Substitutions in a minibinder against a BLUF protein

The target is a BLUF protein (sensor of blue light using FAD) from Alphaproteobacteria: MLYHLLYISELKGDAPLDMDAIVQSSRDYNKEHHITGALWFDGTTFVQMLEGDRVALTAVLARIMRSNSHHKFELVFFEPAPERIFSDWSMAYYHASKDEQDIVKKFATDGTFKPRQMSAQSLVTFMRYLEMARHVSTANSI

The starting design is a 77-residue minibinder: SLEDYIQKGIGKFPKMLKDAQGSSPGIVALGIKLMRRFLRAVRRRGSDSASDEAIAELERRIDEAERALAERRAREQ

Co-folded model of the target and the binder:
């Protein structure tokens, strides 16, 4: 049975992160365990959605929560899912591009993006719109 | 491939918009705008006859969502 989860967390400290290495390591692990998902990061806040088998997702969640890279972990949901949203991605990575900023602004409250104050449904819609914008950008890049 | 890319968009985007119907009108409008931008980009690149039917179905679903949004906004006035 397919499950999905979404969590929010914050970068711990000011130490530089090698996001390319983190994303690649996540992709390798997720591919091995048939997990798909997306990670949004703006330099401070992580929003991640993962999809897969309940046992595999539990193991990944435990690994994420043990990481020293972030803190202020908040699990928004972990529940059955009818289908994969990010089926093409062991990990889609969204990093503060111009197109993403227009989406972020639309979901902002009083000019500020506050993911911890967003409903689960709004967070899912936000993540879906990021994926949609990627398809638009790819179609236009030629 | 381009066909794989088009098929993925056609399969994903109408469902994404349907799932967003509970959102504010501004967020729904953004979803419609993104879908129309995708449609324009696909049409600019050209397509075969099989893709034409899928593109037409996508356009019908976008038009339906736009009409539903307009009706919702009229009720809120």
């Amino acid at each position: 049975m397919l499950y999905h989860l979404l969590y929010i967390s914050e970068l711990k400290g000011d130490a530089p992160l090698d996001m390319d290495a983190i994303v690649q390591s996540s992709r390798d692990y997720n591919k091995e365990h048939h997990i798909t998902g997306a990670l949004w990061f703006d330099g401070t806040t992580f929003v991640q959605m993962l999809e897969g088998d309940r046992v595999a997702l539990t193991a990944v969640l435990a690994r994420i929560m043990r990481s020293n890279s972030h803190h202020k972990f908040e699990l928004v949901f972990f529940e059955p899912a009818p289908e994969r949203i990010f089926s093409d991605w062991s990990m889609a990575y969204y990093h503060a591009s111009k197109d993403e900023q227009d989406i972020v602004k639309k979901f902002a409250t009083d000019g500020t993006f506050k993911p911890r104050q967003m409903s689960a449904q709004s967070l899912v819609t936000f993540m879906r719109y990021l994926e949609m914008a990627r398809h638009v950008s790819t179609a236009n890049s030629i | 491939s381009l066909e794989d890319y088009i098929q993925k968009g056609i399969g994903k985007f109408p469902k994404m918009l349907k799932d967003a119907q509970g959102s504010s009108p501004g967020i729904v409008a953004l979803g419609i705008k993104l879908m129309r931008r995708f449609l324009r980009a696909v049409r600019r690149r050209g397509s075969d006859s099989a893709s034409d039917e899928a593109i037409a179905e996508l356009e019908r679903r976008i038009d339906e969502a736009e009409r539903a949004l307009a009706e919702r906004r009229a009720r809120e006035q």

Two binder helices lie against a mostly helical face of the target. In helix 1, Y5, F13, M16 and A20 pack along the target's R128 to A139 stretch, while K8, K12, K15 and D19 form salt bridges. Helix 2 runs from I27 and L30, near the target's Y129, to R45 at its C-terminus. All structures and outcomes here are computed, with no experiment behind them.

Design 1. Y5→L. In helix 1, Y5 packs against the target's H135, T138 and A139 and hydrogen-bonds to the H135 backbone. Swap in leucine and the binder ends up stronger in the prediction. L5 gives up the hydrogen bond but touches the same residues, suggesting that this patch suits a nonpolar side chain better than one bearing a hydroxyl. This becomes the working design.

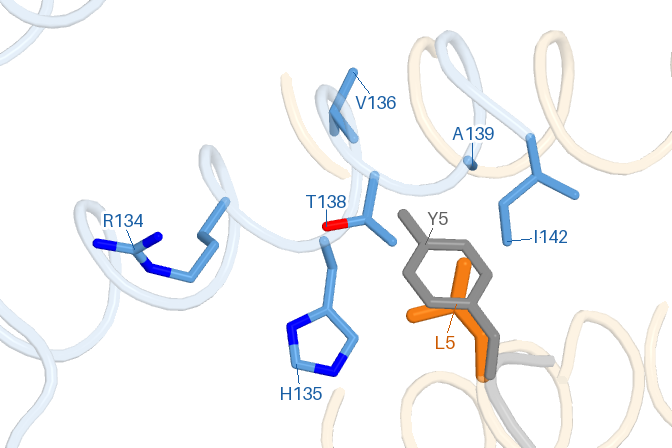
Y5→L beside the target's H135, T138 and A139, with the old side chain gray, the new one orange and target residues blue. Each close-up shows one of several predicted models, with close polar atoms joined by dashes; a bond that most other predictions lack is treated as absent in the text.

Design 2. R45→K. In helix 2, R45 hydrogen-bonds to the target backbone at A139, N140 and I142 and rests on I142. The variant is predicted to bind about as tightly as the working design. K45 loses the A139 bond but keeps the others and packs against N140, so either long, positive side chain seems to serve. R45 stays.

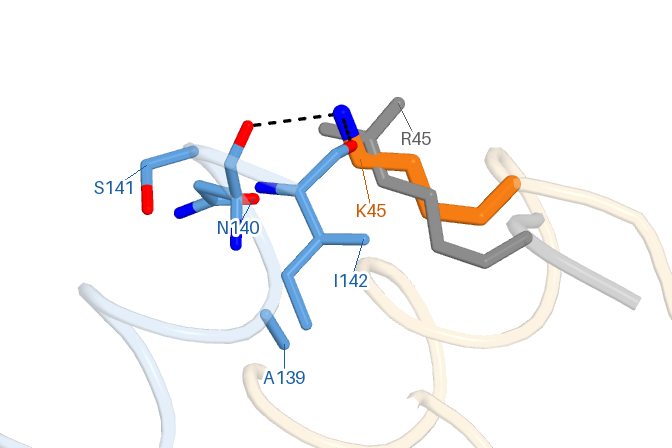
R45→K with the target's A139, N140 and I142.

Design 3. D19→S. Late in helix 1, D19 forms a salt bridge with the target's R128 and a backbone hydrogen bond to Q121. Against the target, serine makes for a better predicted binder. The salt bridge goes, but S19 keeps the Q121 bond and adds side-chain and backbone bonds to T125. A small, neutral hydroxyl probably fits this spot better than a carboxylate, which is costly to strip of water. S19 joins the working design.

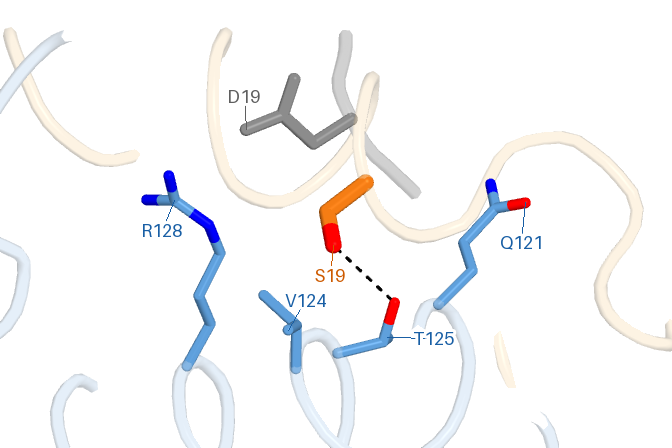
D19→S with the target's Q121, T125 and R128.

Design 4. L5→F. L5 sits on the target's H135, T138 and A139, with a backbone bond to H135. Swapping in phenylalanine leaves an about equally good binder in the model. F5 repeats those contacts, so the patch appears to accept a ring or a branched nonpolar chain alike. The working design keeps L5.

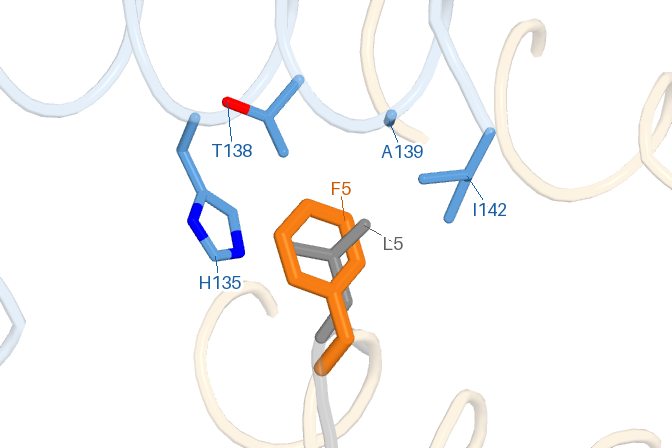
L5→F with the target's H135, T138 and A139.

Design 5. K15→R + S19→D + G26→E. K15 pairs with the target's E83, S19 bonds to Q121 and T125, and G26 in helix 2 only grazes K106. All told, the variant is predicted to bind far more weakly. R15 preserves the E83 salt bridge, E26 finds no lasting partner, and D19 trades the T125 bonds for R128. That reversal of design 3 is a likely contributor, though the three effects cannot be separated here. None is kept.

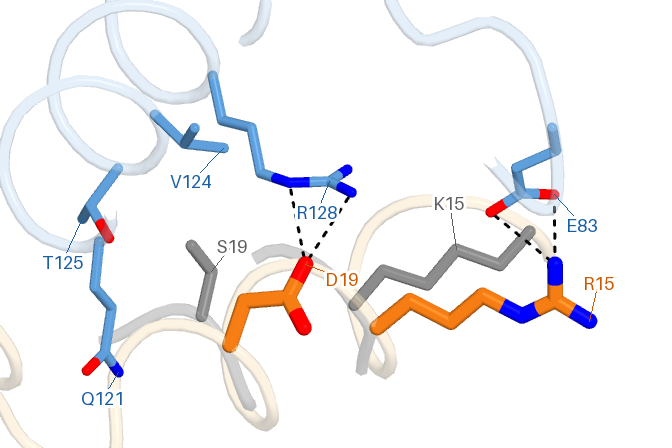
S19→D and K15→R with the target's E83, Q121, T125 and R128.

Design 6. S19→E. The serine holds the target's T125 through both side chain and backbone, and Q121 through its backbone. With glutamate present, the binder's hold is expected to loosen. E19 bridges to R128 and loses both T125 bonds. Even with a longer reach, an acid seems to gain less from the arginine than serine gains from the threonine. S19 stays.

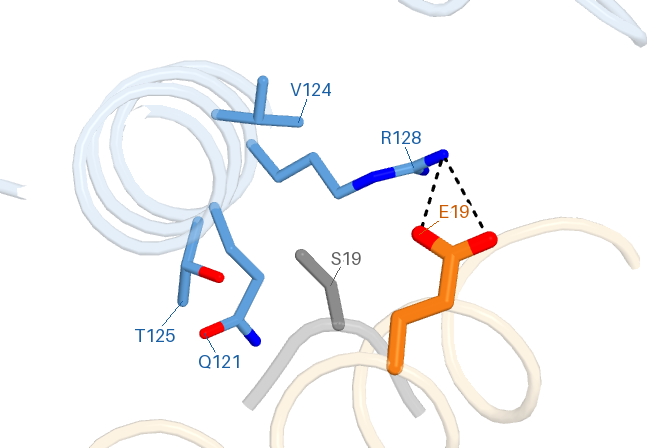
S19→E with the target's Q121, T125 and R128.

Design 7. L34→A + M35→F + R45→S. In mid helix 2, L34 packs against the target's Y129, M132 and A133, and M35 against M132; R45 holds the target's tail. Swap in all three and the computed binding ends up far weaker. The model cannot place the binder with confidence, so new contacts cannot be read. A cavity at 34, crowding at 35 and lost reach at 45 are all plausible causes. The variant is dropped.

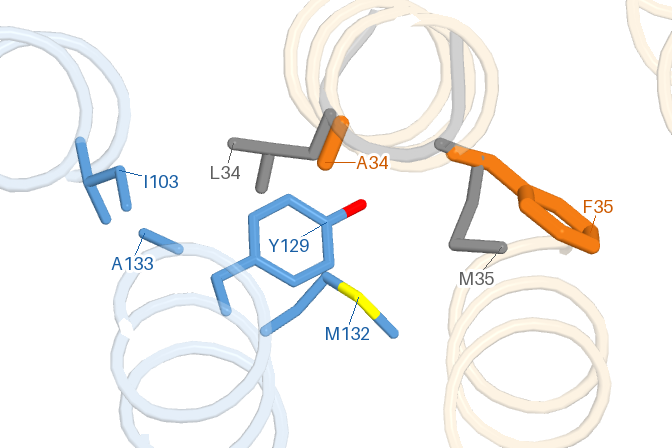
L34→A and M35→F laid onto the earlier design's pose, with the target's Y129, M132 and A133.

Design 8. R45→K, now with S19 in place. R45 still bonds to the target backbone at A139, N140 and I142. The modelled complex is about as tight as that of the working design. As before, K45 keeps the bonds to N140 and I142, which apparently suffice. Arginine is retained.

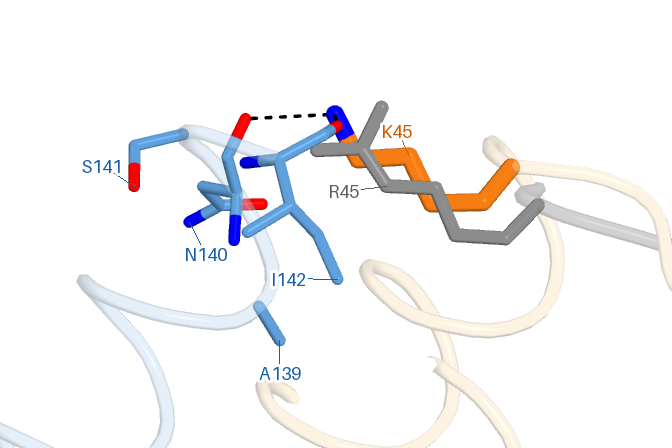
R45→K beside the target's A139 to I142 segment.

Design 9. K8→D + K12→H + I27→F. In helix 1, K8 and K12 form salt bridges with the target's D88 and E131, respectively. Early in helix 2, I27 packs against K106, F107 and Y129. Together the substitutions make for an essentially unchanged binder in the prediction. Both salt bridges vanish and D8 lies near the like-charged E131, but D8 bonds to H135 and H12 to the R128 backbone. F27 still covers K106 and F107. Gains may offset losses, or the bridges may matter little. Nothing carries forward.

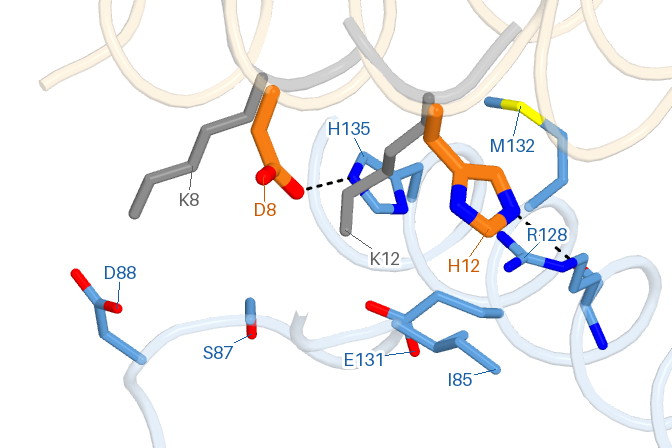
K12→H and K8→D with the target's D88, R128, E131 and H135.

Design 10. L5→F + M16→L + S23→E. L5 lies on the target's H135, T138 and A139, and M16 in helix 1 on Y129 and M132. S23, in the loop between the helices, has no stable contact. Swapping in the set leaves a binder with stronger predicted affinity. F5 extends to I142, L16 keeps the methionine's partners, and E23 packs against and hydrogen-bonds to S122. Since L5→F alone was neutral, the new loop contact or the less flexible leucine may be responsible, but neither is isolated. All three enter the working design.

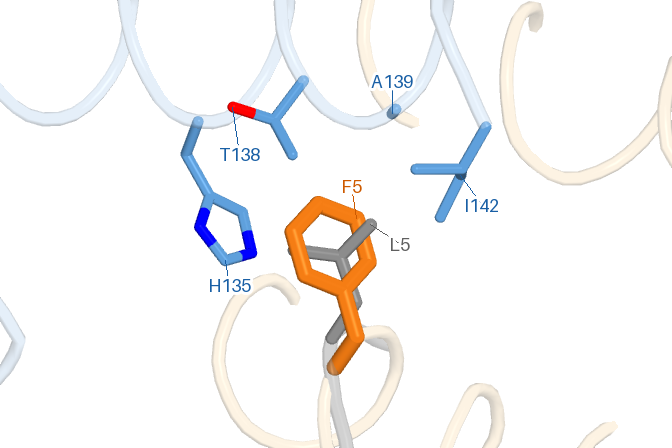
L5→F with the target's H135, T138, A139 and I142.

Design 11. M35→I. M35 reaches from helix 2 to the target's M132. All told, the isoleucine variant binds more weakly in the model. I35 makes no consistent contact with the target, and the binder's F38 also loses M132. A shorter side chain that branches near the backbone probably cannot span the gap that methionine does. M35 stays.

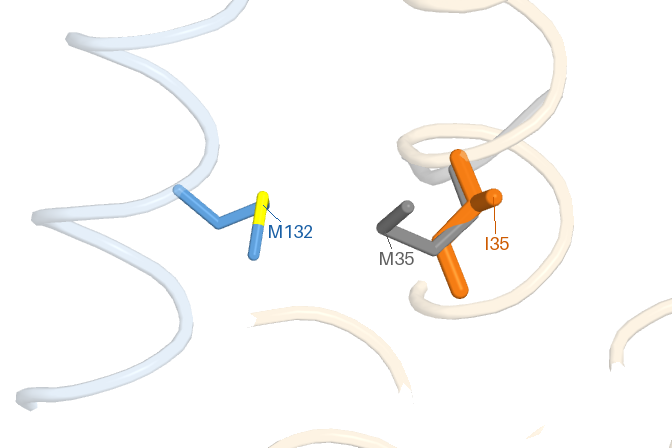
M35→I with the target's M132.

Design 12. E23→Q + R37→K + A41→I. E23 bonds to the target's S122. In helix 2, R37 just brushes D102 and V136, and A41 sits against A139. With these substitutions present, the predicted hold loosens. Q23 keeps the S122 bond, K37 packs against V136, and I41 touches A139 and N140, while M35 slips off M132. Extra bulk at 41 might shift the helix, but the contacts single out no cause. The set is discarded.

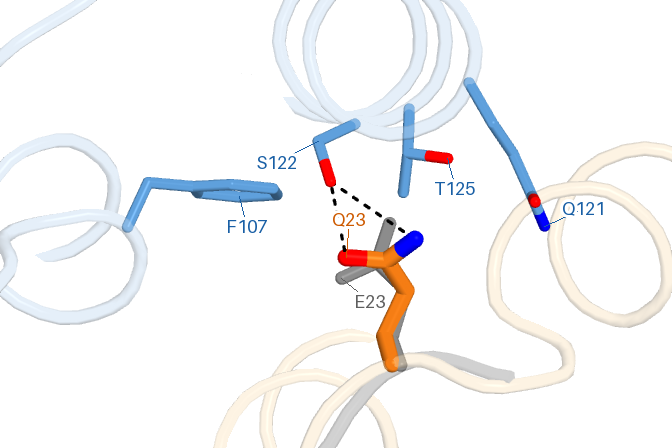
E23→Q with the target's F107, S122 and T125.

Design 13. S19→P + L34→I + F38→V. S19 bonds to the target's Q121 and T125, L34 covers Y129, M132 and A133, and F38 in helix 2 covers M132, H135 and A139. Swap these in and the binder is predicted to end up much weaker. P19 loses T125, I34 exchanges A133 for I103, and V38 touches only M132 and V136. Proline lacks both a hydroxyl and a backbone NH, and isoleucine and valine favor helices less than the residues they replace, so each could contribute. The working design stands.

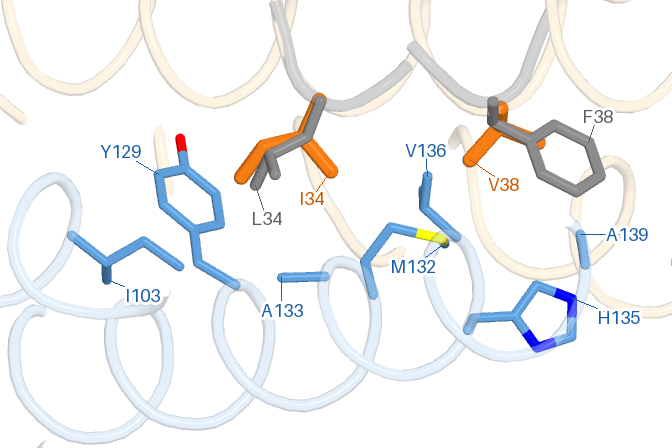
L34→I and F38→V with the target's I103, Y129, M132 and H135.

Design 14. I27→S. I27 packs against the target's K106, F107 and Y129, with a backbone bond to Y129. The serine variant's complex is computed to be far less tight. Only the backbone bond survives at this position. A small polar group likely leaves the aromatic patch uncovered, whereas phenylalanine in design 9 still covered much of it. I27 stays.

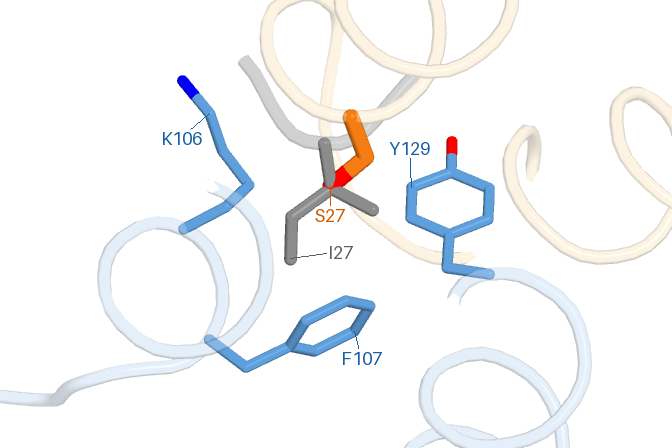
I27→S with the target's K106, F107 and Y129.

Design 15. L2→I. At the start of helix 1, L2 makes only glancing contact with the target's I142. Isoleucine makes for much the same predicted binding. I2 has no persistent contact, consistent with a peripheral position that contributes little. L2 is kept.

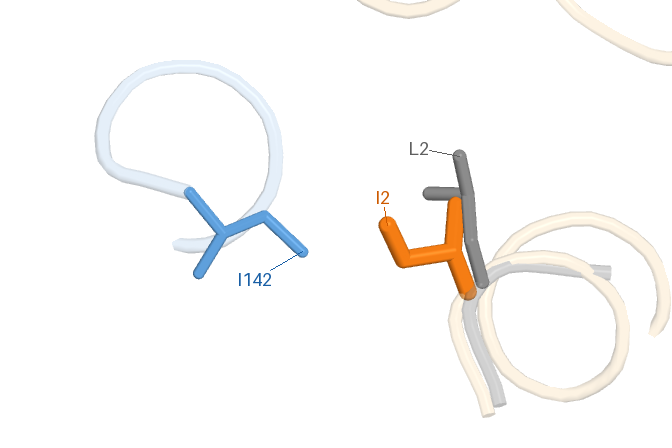
L2→I with the target's I142.

Design 16. I27→A. The isoleucine spans the target's K106, F107 and Y129. Swapping in alanine leaves a weaker binder in the prediction. A27 retains F107 and the backbone bond to Y129, but no longer packs against K106 or Y129. The loss is milder than with serine, suggesting that both nonpolar character and size count here. I27 remains.

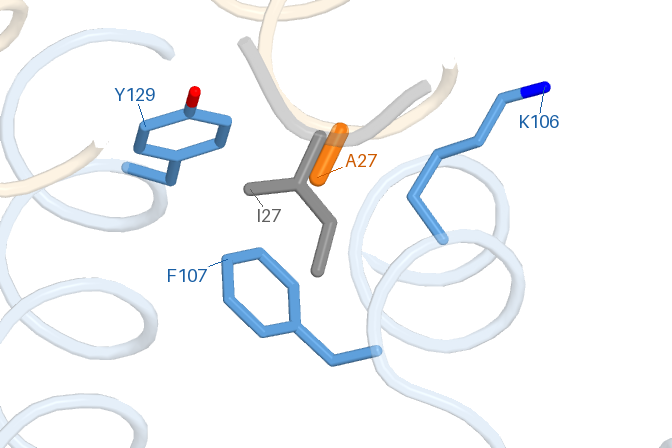
I27→A with the target's K106, F107 and Y129.

Design 17. S19→D. S19 has backbone bonds to the target's Q121 and T125 and a side-chain bond to T125. All told, the aspartate variant is expected to bind far more weakly. D19 keeps both backbone bonds, packs against T125 and R128, and forms the R128 salt bridge, yet loses the side-chain bond to T125. That bond and the cost of burying a charge are the likeliest explanations, in line with designs 3 and 6. S19 stays.

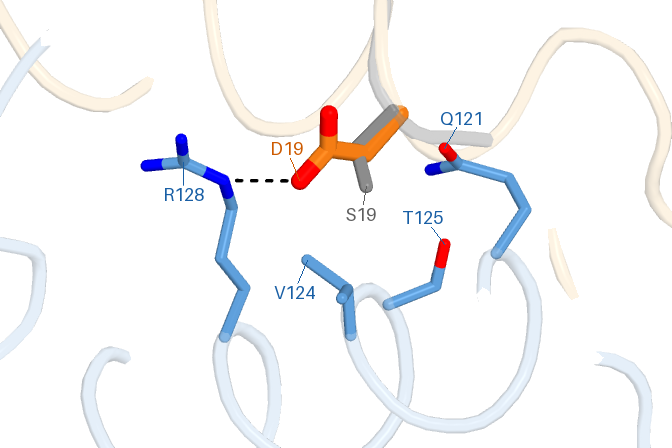
S19→D with the target's Q121, T125 and R128.

The best overall is design 10, which carries Y5→F + M16→L + D19→S + S23→E relative to the start. It is predicted to bind far better than the starting design, with a confidently modelled interface.

Its sequence is: SLEDFIQKGIGKFPKLLKSAQGESPGIVALGIKLMRRFLRAVRRRGSDSASDEAIAELERRIDEAERALAERRAREQ

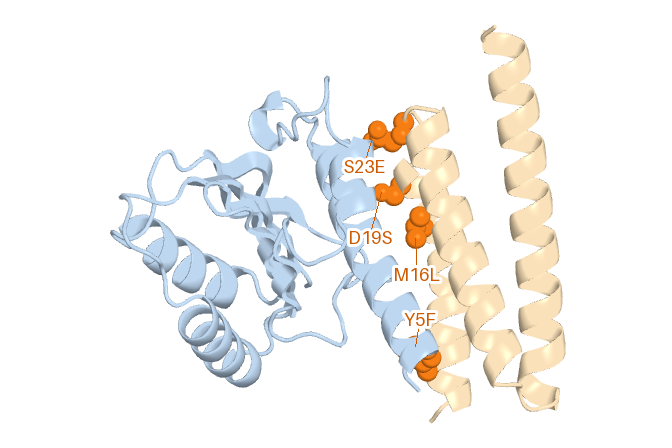
The whole final complex, with the target pale blue, the binder pale orange and side chains that differ from the start as orange spheres.

For this target, the predictions favor nonpolar coverage of the Y129 to A139 face and neighboring F107. Binder position 27 needs a large hydrophobic side chain, and 35 prefers methionine's reach to M132. L16, L30, L34 and F38 complete this core, although none was varied alone. At position 5, leucine or phenylalanine suits the H135 patch.

On the polar rim, the models prefer serine at 19, bonded to the target's T125, and accept arginine or lysine at 45 against the target's tail. E23 beside S122 belongs to a favorable combination, while the lysines at 8 and 12 appear replaceable. The predictions argue against an acid at 19 despite the nearby R128, small side chains at 27, isoleucine at 35, and combinations that shrink 34 or 38.